The target, a sugar metabolism cluster protein from Halobacteria, had the sequence: MDDVDVEVIRDRRRDFGDEIVRIRVLRVPESQKFPEGIKYAFHYGRKNGDDPIRRYDNHHGVHERHVGSNTEEIDFPGVETLLRKFITELPDHVSP

The starting design, a helical minibinder of 84 residues, had the sequence: NFIDEIRRLGEEKQRQAEAAIRADDPAAYQEAVAWFRRAIRRLNALVRADPGNRPLRRLRMELLEAYIDIKDAGLLSPAIRALQ

Predicted structure:
């Protein structure tokens, strides 16, 4: 019997004035869209901004980096490695 | 037909879950989640019994994606997040 489980692995939100950092990692059923069984979003941006300052996600089924309005497909190094990279890229005043 | 009916119900339940998220209403959200889990498990069984049925496999995929979306979006609501 197939079970349809979605598990929250990480869900952390930190506000820094008008800016927000959100780190989310879900374990999801493996599928063509999510072949690693992982759905994630690492987001840094303004609370009222339309575009992220910097974001990584696989929401559309491909691994992407968003910088402002620009989106690029990236090679996925694994969720933990990508999270460390994202944290390193945050400005000094922002601590996740 | 059956596939069109289930697709329409899935769209309705996804809208219900989205509205429940905006309202921080865990009961309405949980009802929608329960519907998706049951529908997807039923579709899993139907696809196992008829694996060449592409419309059934497509419906299962659509419901699974909608379900994953509402589970993810539910984390935006404090009361709903506590359920997960």
């Amino acid at each position: 019997m197939d079970d349809v489980d979605v598990e929250v692995i990480r869900d952390r939100r930190r506000d820094f004035g008008d800016e927000i950092v959100r780190i989310r990692v879900l374990r999801v059923p493996e599928s063509q869209k999510f072949p690693e069984g992982i759905k994630y979003a690492f987001h840094y941006g303004r609370k009222n901004g339309d575009d992220p300052i910097r974001r990584y996600d696989n929401h559309h089924g491909v691994h992407e980096r968003h910088v402002g309005s620009n989106t690029e497909e990236i090679d996925f190094p694994g969720v933990e490695t990508l999270l460390r990279k994202f944290i390193t890229e945050l400005p000094d005043h922002v601590s996740p | 037909n059956f596939i069109d009916e289930i697709r329409r119900l899935g769209e309705e339940k996804q809208r219900q879950a989205e509205a429940a998220i905006r309202a921080d209403d865990p009961a309405a959200y949980q009802e929608a989640v329960a519907w998706f889990r049951r529908a997807i498990r039923r579709l899993n069984a139907l696809v196992r019994a008829d694996p060449g049925n592409r419309p059934l496999r497509r419906l299962r995929m659509e419901l699974l994606e909608a379900y994953i979306d509402i589970k993810d979006a539910g984390l935006l609501s404090p009361a709903i997040r506590a359920l997960q």

The site took in the target's acidic N-terminal loop, which also carried V4 and V6, a strand surface bearing V8, L26 and the basic R22, R24 and K39, and a loop running from V28 to F34. The binder's second helix lay against the N-terminal loop, while its third ran across the site. No experimental measurements were used, and all structures and effects on binding were computational predictions. Each variant carried one swap in the binder and was compared with the incumbent, the best design up to that point.

The predicted interaction between the target and the I68L variant suffered greatly, and the starting design was retained. On the third helix, I68 had nestled among the target's V28, P29, F34 and K39. With leucine, no reliable binding arrangement emerged. Since the two side chains differ in branching but hardly in size or hydrophobicity, the result suggested that this patch was sensitive to shape.

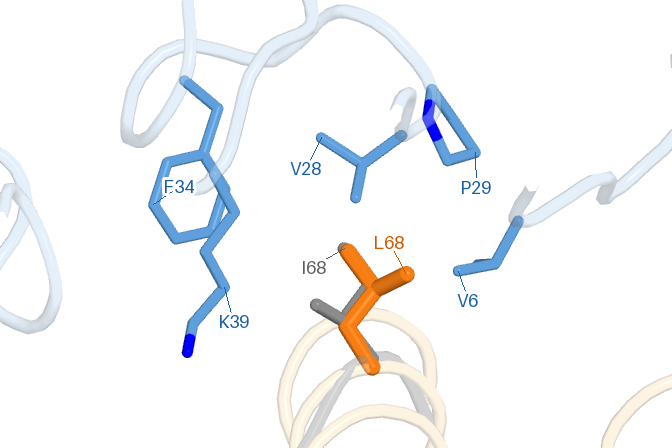
I68L laid onto the earlier design's pose, with the old side chain in gray, the new one in orange, and target residues V6, V28, P29, F34 and K39 in blue. Only one of the repeated predictions is pictured each time, with dashes for its possible hydrogen bonds; a bond that most other predictions lack is treated as absent in the text.

When L76D was introduced, the computed verdict for binding was a large improvement, and the variant became the incumbent. L76, on the third helix, had only grazed the target's R22, whereas aspartate formed a salt bridge with target R24. The binder's D72 also exchanged its packing against R24 for a backbone hydrogen bond. An acid facing this basic patch apparently outweighed both the loss of packing between binder Y67 and target V6 and the new proximity of binder R81 to the like-charged R24.

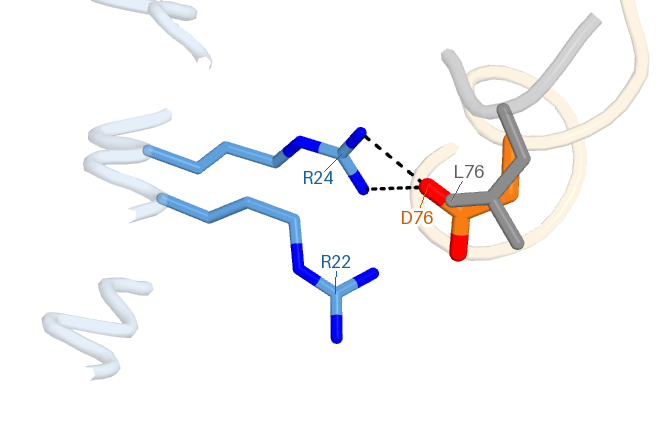
L76D, shown with target residues R22 and R24.

Under K71A, binding to the target was predicted to be better, and this swap was also carried forward. Lysine and alanine both rested against the target's V6 from the third helix. Elsewhere, hydrogen bonds appeared from binder R37, N44 and E65 to the target's V4 backbone, D3 and S31, respectively. A methyl group seemed sufficient for the valine contact, and removing the long, charged chain may have let the surrounding residues settle.

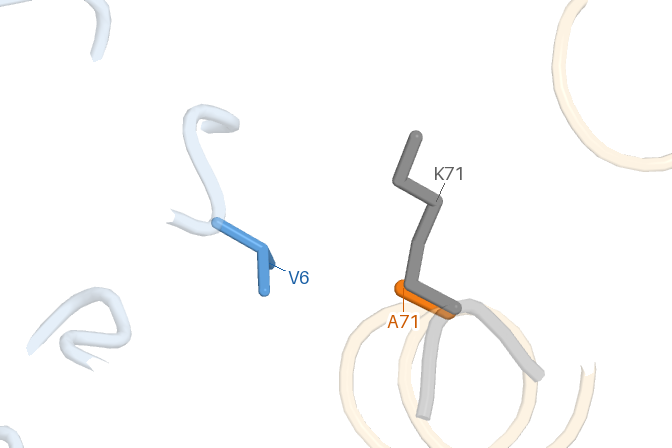
K71A, shown with target residue V6.

The modelled interaction between the target and the A82E variant was essentially unaffected, so the incumbent stood. Neither alanine nor glutamate made lasting contact with the target from this position on the fourth helix, which probably explained the indifference to charge. The hydrogen bond from binder R37 to the target's V4 backbone was lost without evident cost.

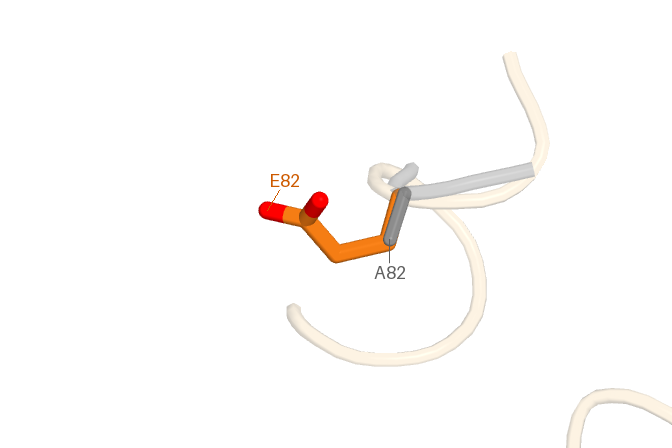
A82E, with no target residue close enough to be drawn.

When R37D was introduced, the predicted verdict was severe impairment, and the swap was rejected. From the second helix, R37 had formed a salt bridge with the target's D2, lain against V4 and hydrogen-bonded to the V4 backbone. The aspartate variant could not be placed on the target with confidence. Reversing the charge presumably replaced attraction to the acidic N-terminal loop with repulsion.

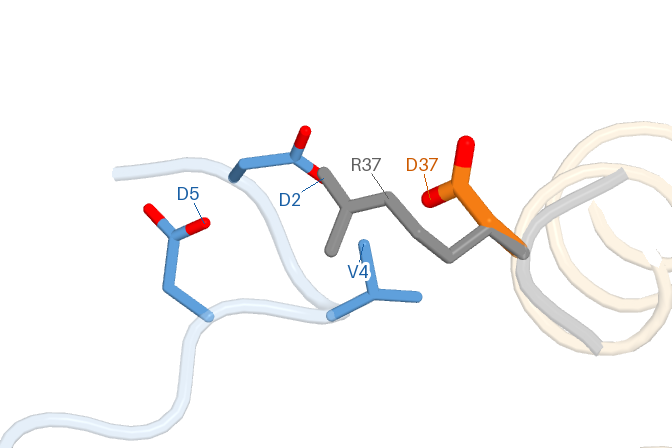
R37D laid onto the earlier design's pose, with target residues D2, V4 and D5.

Under R37A, computed binding was worse, and arginine again stayed. Alanine kept none of the arginine's contacts with target D2 and V4. The binder's Y67 also lost its hydrogen bond to the V4 backbone, although binder L64 came to rest against that valine. The penalty was milder than with aspartate, suggesting that removing the arginine carried one cost and introducing a negative charge added another.

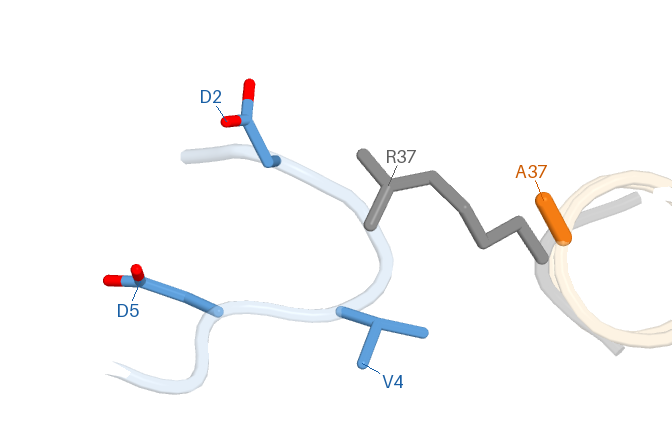
R37A, shown with target residues D2, V4 and D5.

The predicted interaction between the target and the D76Q variant suffered, and the incumbent was kept. In that design, D76 formed salt bridges with both R22 and R24 of the target, whereas the neutral glutamine found no stable partner. The binder's E65 also lost contacts with target S31 and K33, and gains along the target's N-terminal loop did not compensate. Polarity alone therefore seemed insufficient at position 76, pointing to charge as the source of the earlier benefit.

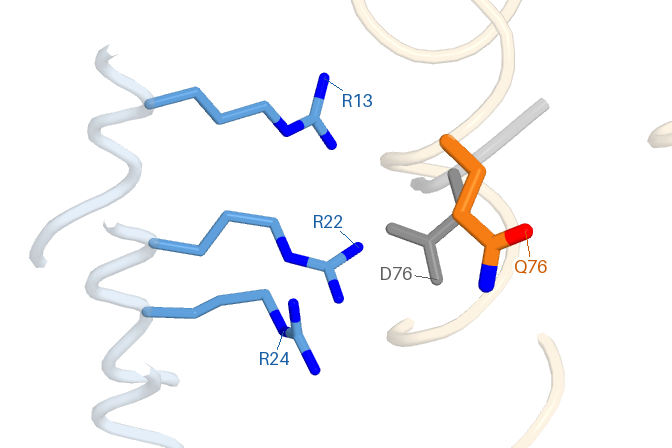
D76Q, shown with target residues R13, R22 and R24.

With Y67L, the computed verdict for binding was impairment, and the variant was set aside. Y67, on the third helix, had leaned on the target's V4 and hydrogen-bonded to its backbone. Leucine, which is shorter and has no hydroxyl, scarcely reached V4, and binder R37 lost its own hydrogen bond to that backbone. Tyrosine's combination of reach and a polar tip probably helped to hold the loop.

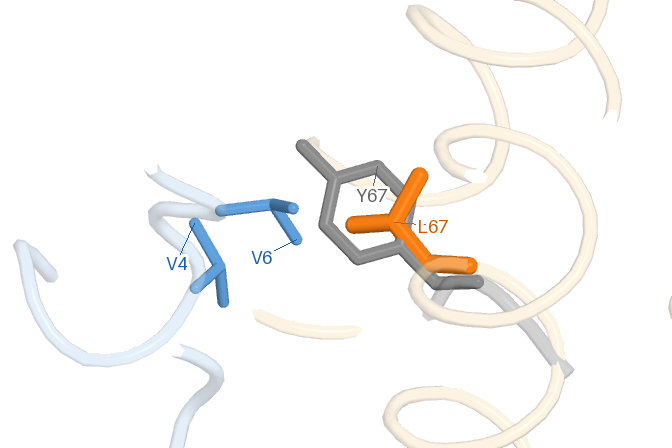
Y67L, shown with target residues V4 and V6.

Under A71G, binding was predicted to be far worse, so alanine remained. Removing the methyl group abolished the steady contact with the target's V6, and binder L75 lost its packing against target L26. Glycine may also have loosened the third helix by making its backbone more flexible. Taken with the lysine result, this suggested that position 71 was best served by a small side chain that still reached the valine.

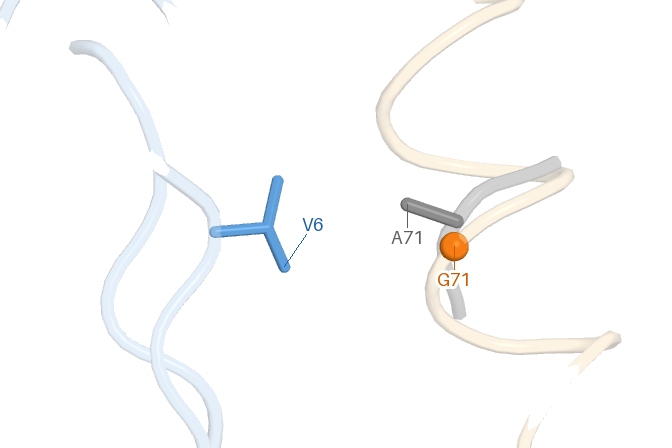
A71G, shown with target residue V6.

The modelled interaction between the target and the R41K variant was little affected, and the swap was not adopted. R41, on the second helix, had formed a salt bridge with the target's D2, which lysine only brushed. Binder R37 lost its hydrogen bond to the target's V4 backbone, while binder L64 gained packing against V4. That particular salt bridge seemed dispensable, at least while a positive charge remained near the acidic loop.

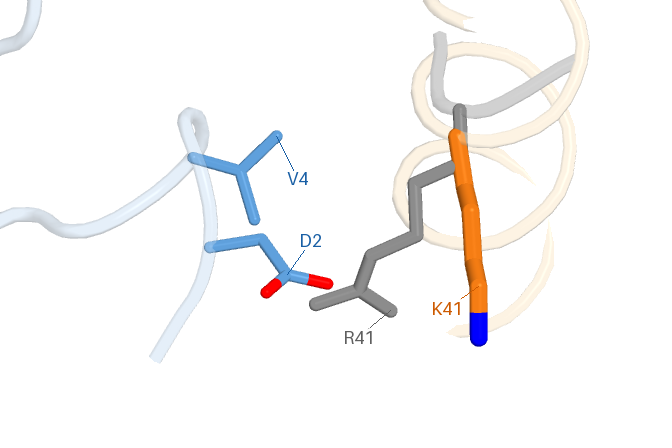
R41K, shown with target residues D2 and V4.

When D76E was introduced, the predicted verdict was no appreciable change, and aspartate was retained. Glutamate preserved the salt bridge with the target's R24 but not that with R22. Elsewhere, the binder gained contacts with target V4, D5 and V6 and lost others with D3 and S31. Because either acid served, whereas leucine and glutamine fared worse than aspartate, negative charge appeared to matter more here than side-chain length.

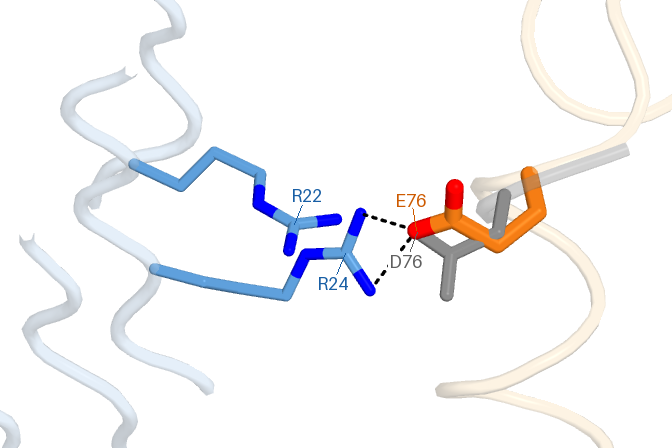
D76E, shown with target residues R22 and R24.

Under I68N, computed binding was far worse, and the variant was discarded. Where isoleucine had sat against the target's V28, P29 and F34, the binder now adopted a different pose, in which asparagine hydrogen-bonded to target R24 and lay against R24 and L26. A small polar amide was presumably a poor match for the hydrophobic patch. Together with the leucine variant, this implied a need for both nonpolar character and a particular shape.

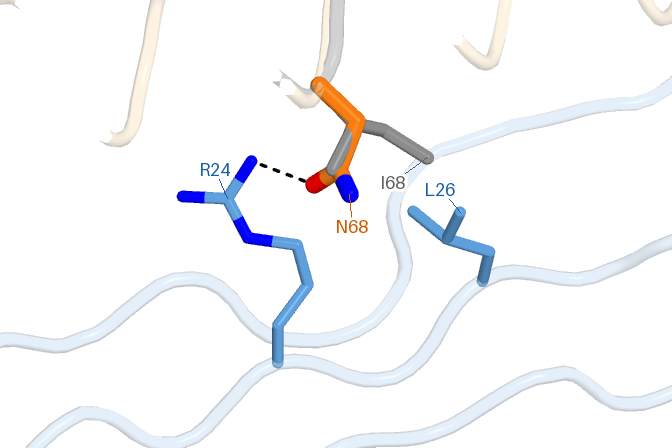
I68N, with the old binder laid onto the new pose and target residues R24 and L26 drawn.

The predicted interaction between the target and the D69S variant suffered severely, leaving the incumbent in place. D69, on the third helix, had formed a salt bridge with the target's K33, and with serine the complex had no dependable geometry. Short and uncharged, serine could not reproduce that pairing, which may have helped to position the target loop around the neighbouring binder residue I68.

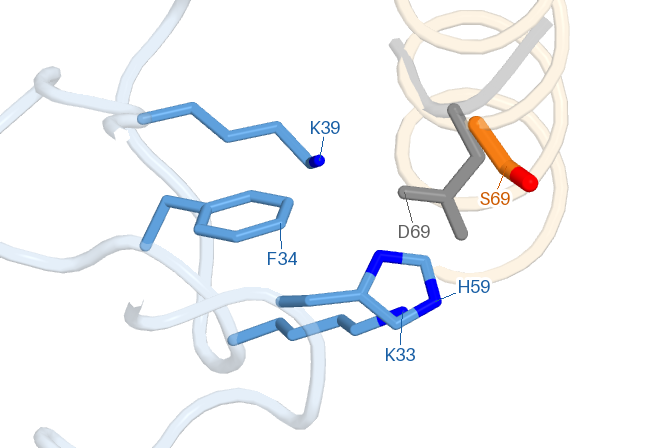
D69S laid onto the earlier design's pose, with target residues K33, F34, K39 and H59.

With L75M, the computed verdict for binding was a large impairment, and leucine was kept. From the third helix, both side chains lay against the target's V8, R24 and L26, and the variant even gained a salt bridge between binder R37 and target D5. The contacts therefore did not explain the result. One possibility was that the flexible, unbranched methionine fitted this surface less snugly.

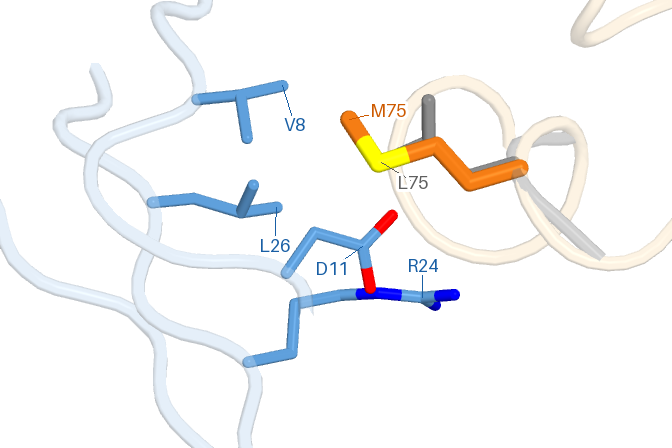
L75M, shown with target residues V8, D11, R24 and L26.

Under M61E, binding to the target was predicted to be better, and the variant became the incumbent. M61, on the third helix, had touched the target's S31. Glutamate kept that contact, extended it to Q32 and hydrogen-bonded to the Q32 backbone. Binder R37 and R48 gained salt bridges with target D5 and D2, respectively, although binder E65 lost its contacts with S31 and binder N44 its hydrogen bond to target D3. A carboxylate is a good acceptor for an exposed backbone amide, which plausibly contributed to the gain.

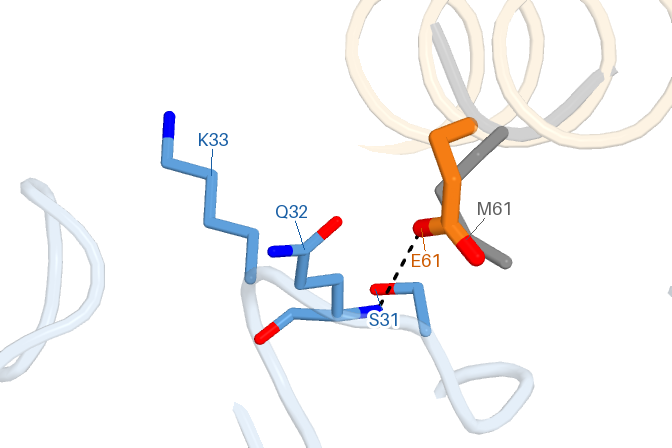
M61E, shown with target residues S31, Q32 and K33.

The modelled interaction between the target and the R60Q variant was largely unaffected, and the incumbent stood. R60, on the third helix, had made only glancing contact with the target's E30, and glutamine made none that persisted. Despite their opposite charges, the arginine and glutamate had apparently contributed little as a pair.

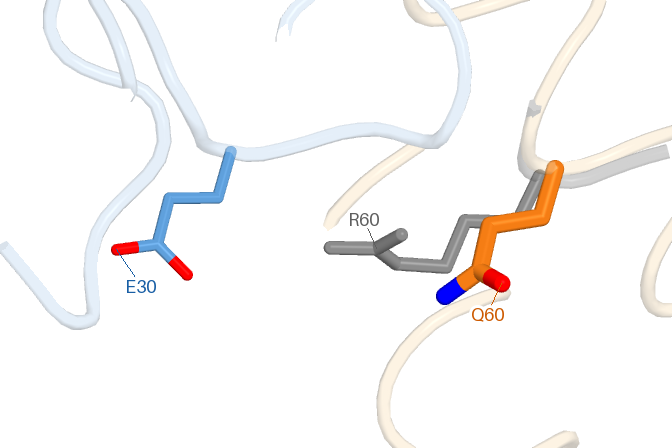
R60Q, shown with target residue E30.

When R81H was introduced, the predicted verdict was essentially no change, and arginine was retained. From the fourth helix, R81 had formed a salt bridge with the target's D11 while lying close to the like-charged R22 and R24. Histidine merely skimmed D11. The swap probably removed an attraction and a repulsion together, and the two may have roughly cancelled.

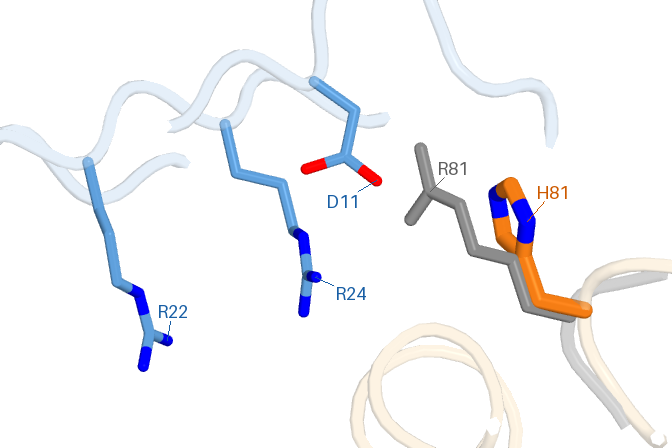
R81H, shown with target residues D11, R22 and R24.

The best design overall combined L76D, K71A and M61E. Its interface was modelled with confidence, and it was predicted to bind far better than the starting design.

Its sequence was: NFIDEIRRLGEEKQRQAEAAIRADDPAAYQEAVAWFRRAIRRLNALVRADPGNRPLRRLREELLEAYIDIADAGLDSPAIRALQ

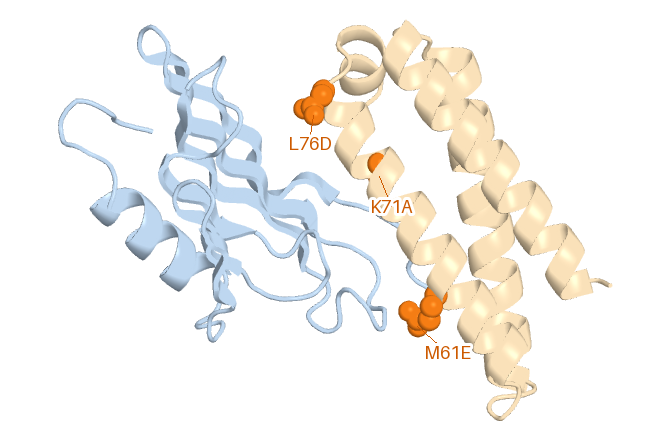
The whole final complex, with the target in pale blue, the binder in pale orange, and the side chains that differ from the start as orange spheres.

Taken together, the predictions favored a binder whose third helix presented closely fitted nonpolar side chains: isoleucine at 68 against the target's V28, P29 and F34, leucine at 75 against V8, R24 and L26, and alanine at 71 against V6. Around this core they favored acids, with aspartate or glutamate at 76 facing the target's arginines, aspartate at 69 near K33, and glutamate at 61 reaching the Q32 backbone. Binder D72 also paired with target R24 and K39, although it was never varied. The target's acidic N-terminal loop was best met by arginine at 37 and tyrosine at 67, both able to hydrogen-bond to the V4 backbone. Binder positions 41, 60, 81 and 82 tolerated the swaps tried. The predictions disfavored neutral replacements for the acids at 69 and 76, removal or reversal of the charge at 37, leucine at 67, lysine or especially glycine at 71, and asparagine at 68. They also strongly disfavored the seemingly conservative hydrophobic swaps at 68 and 75.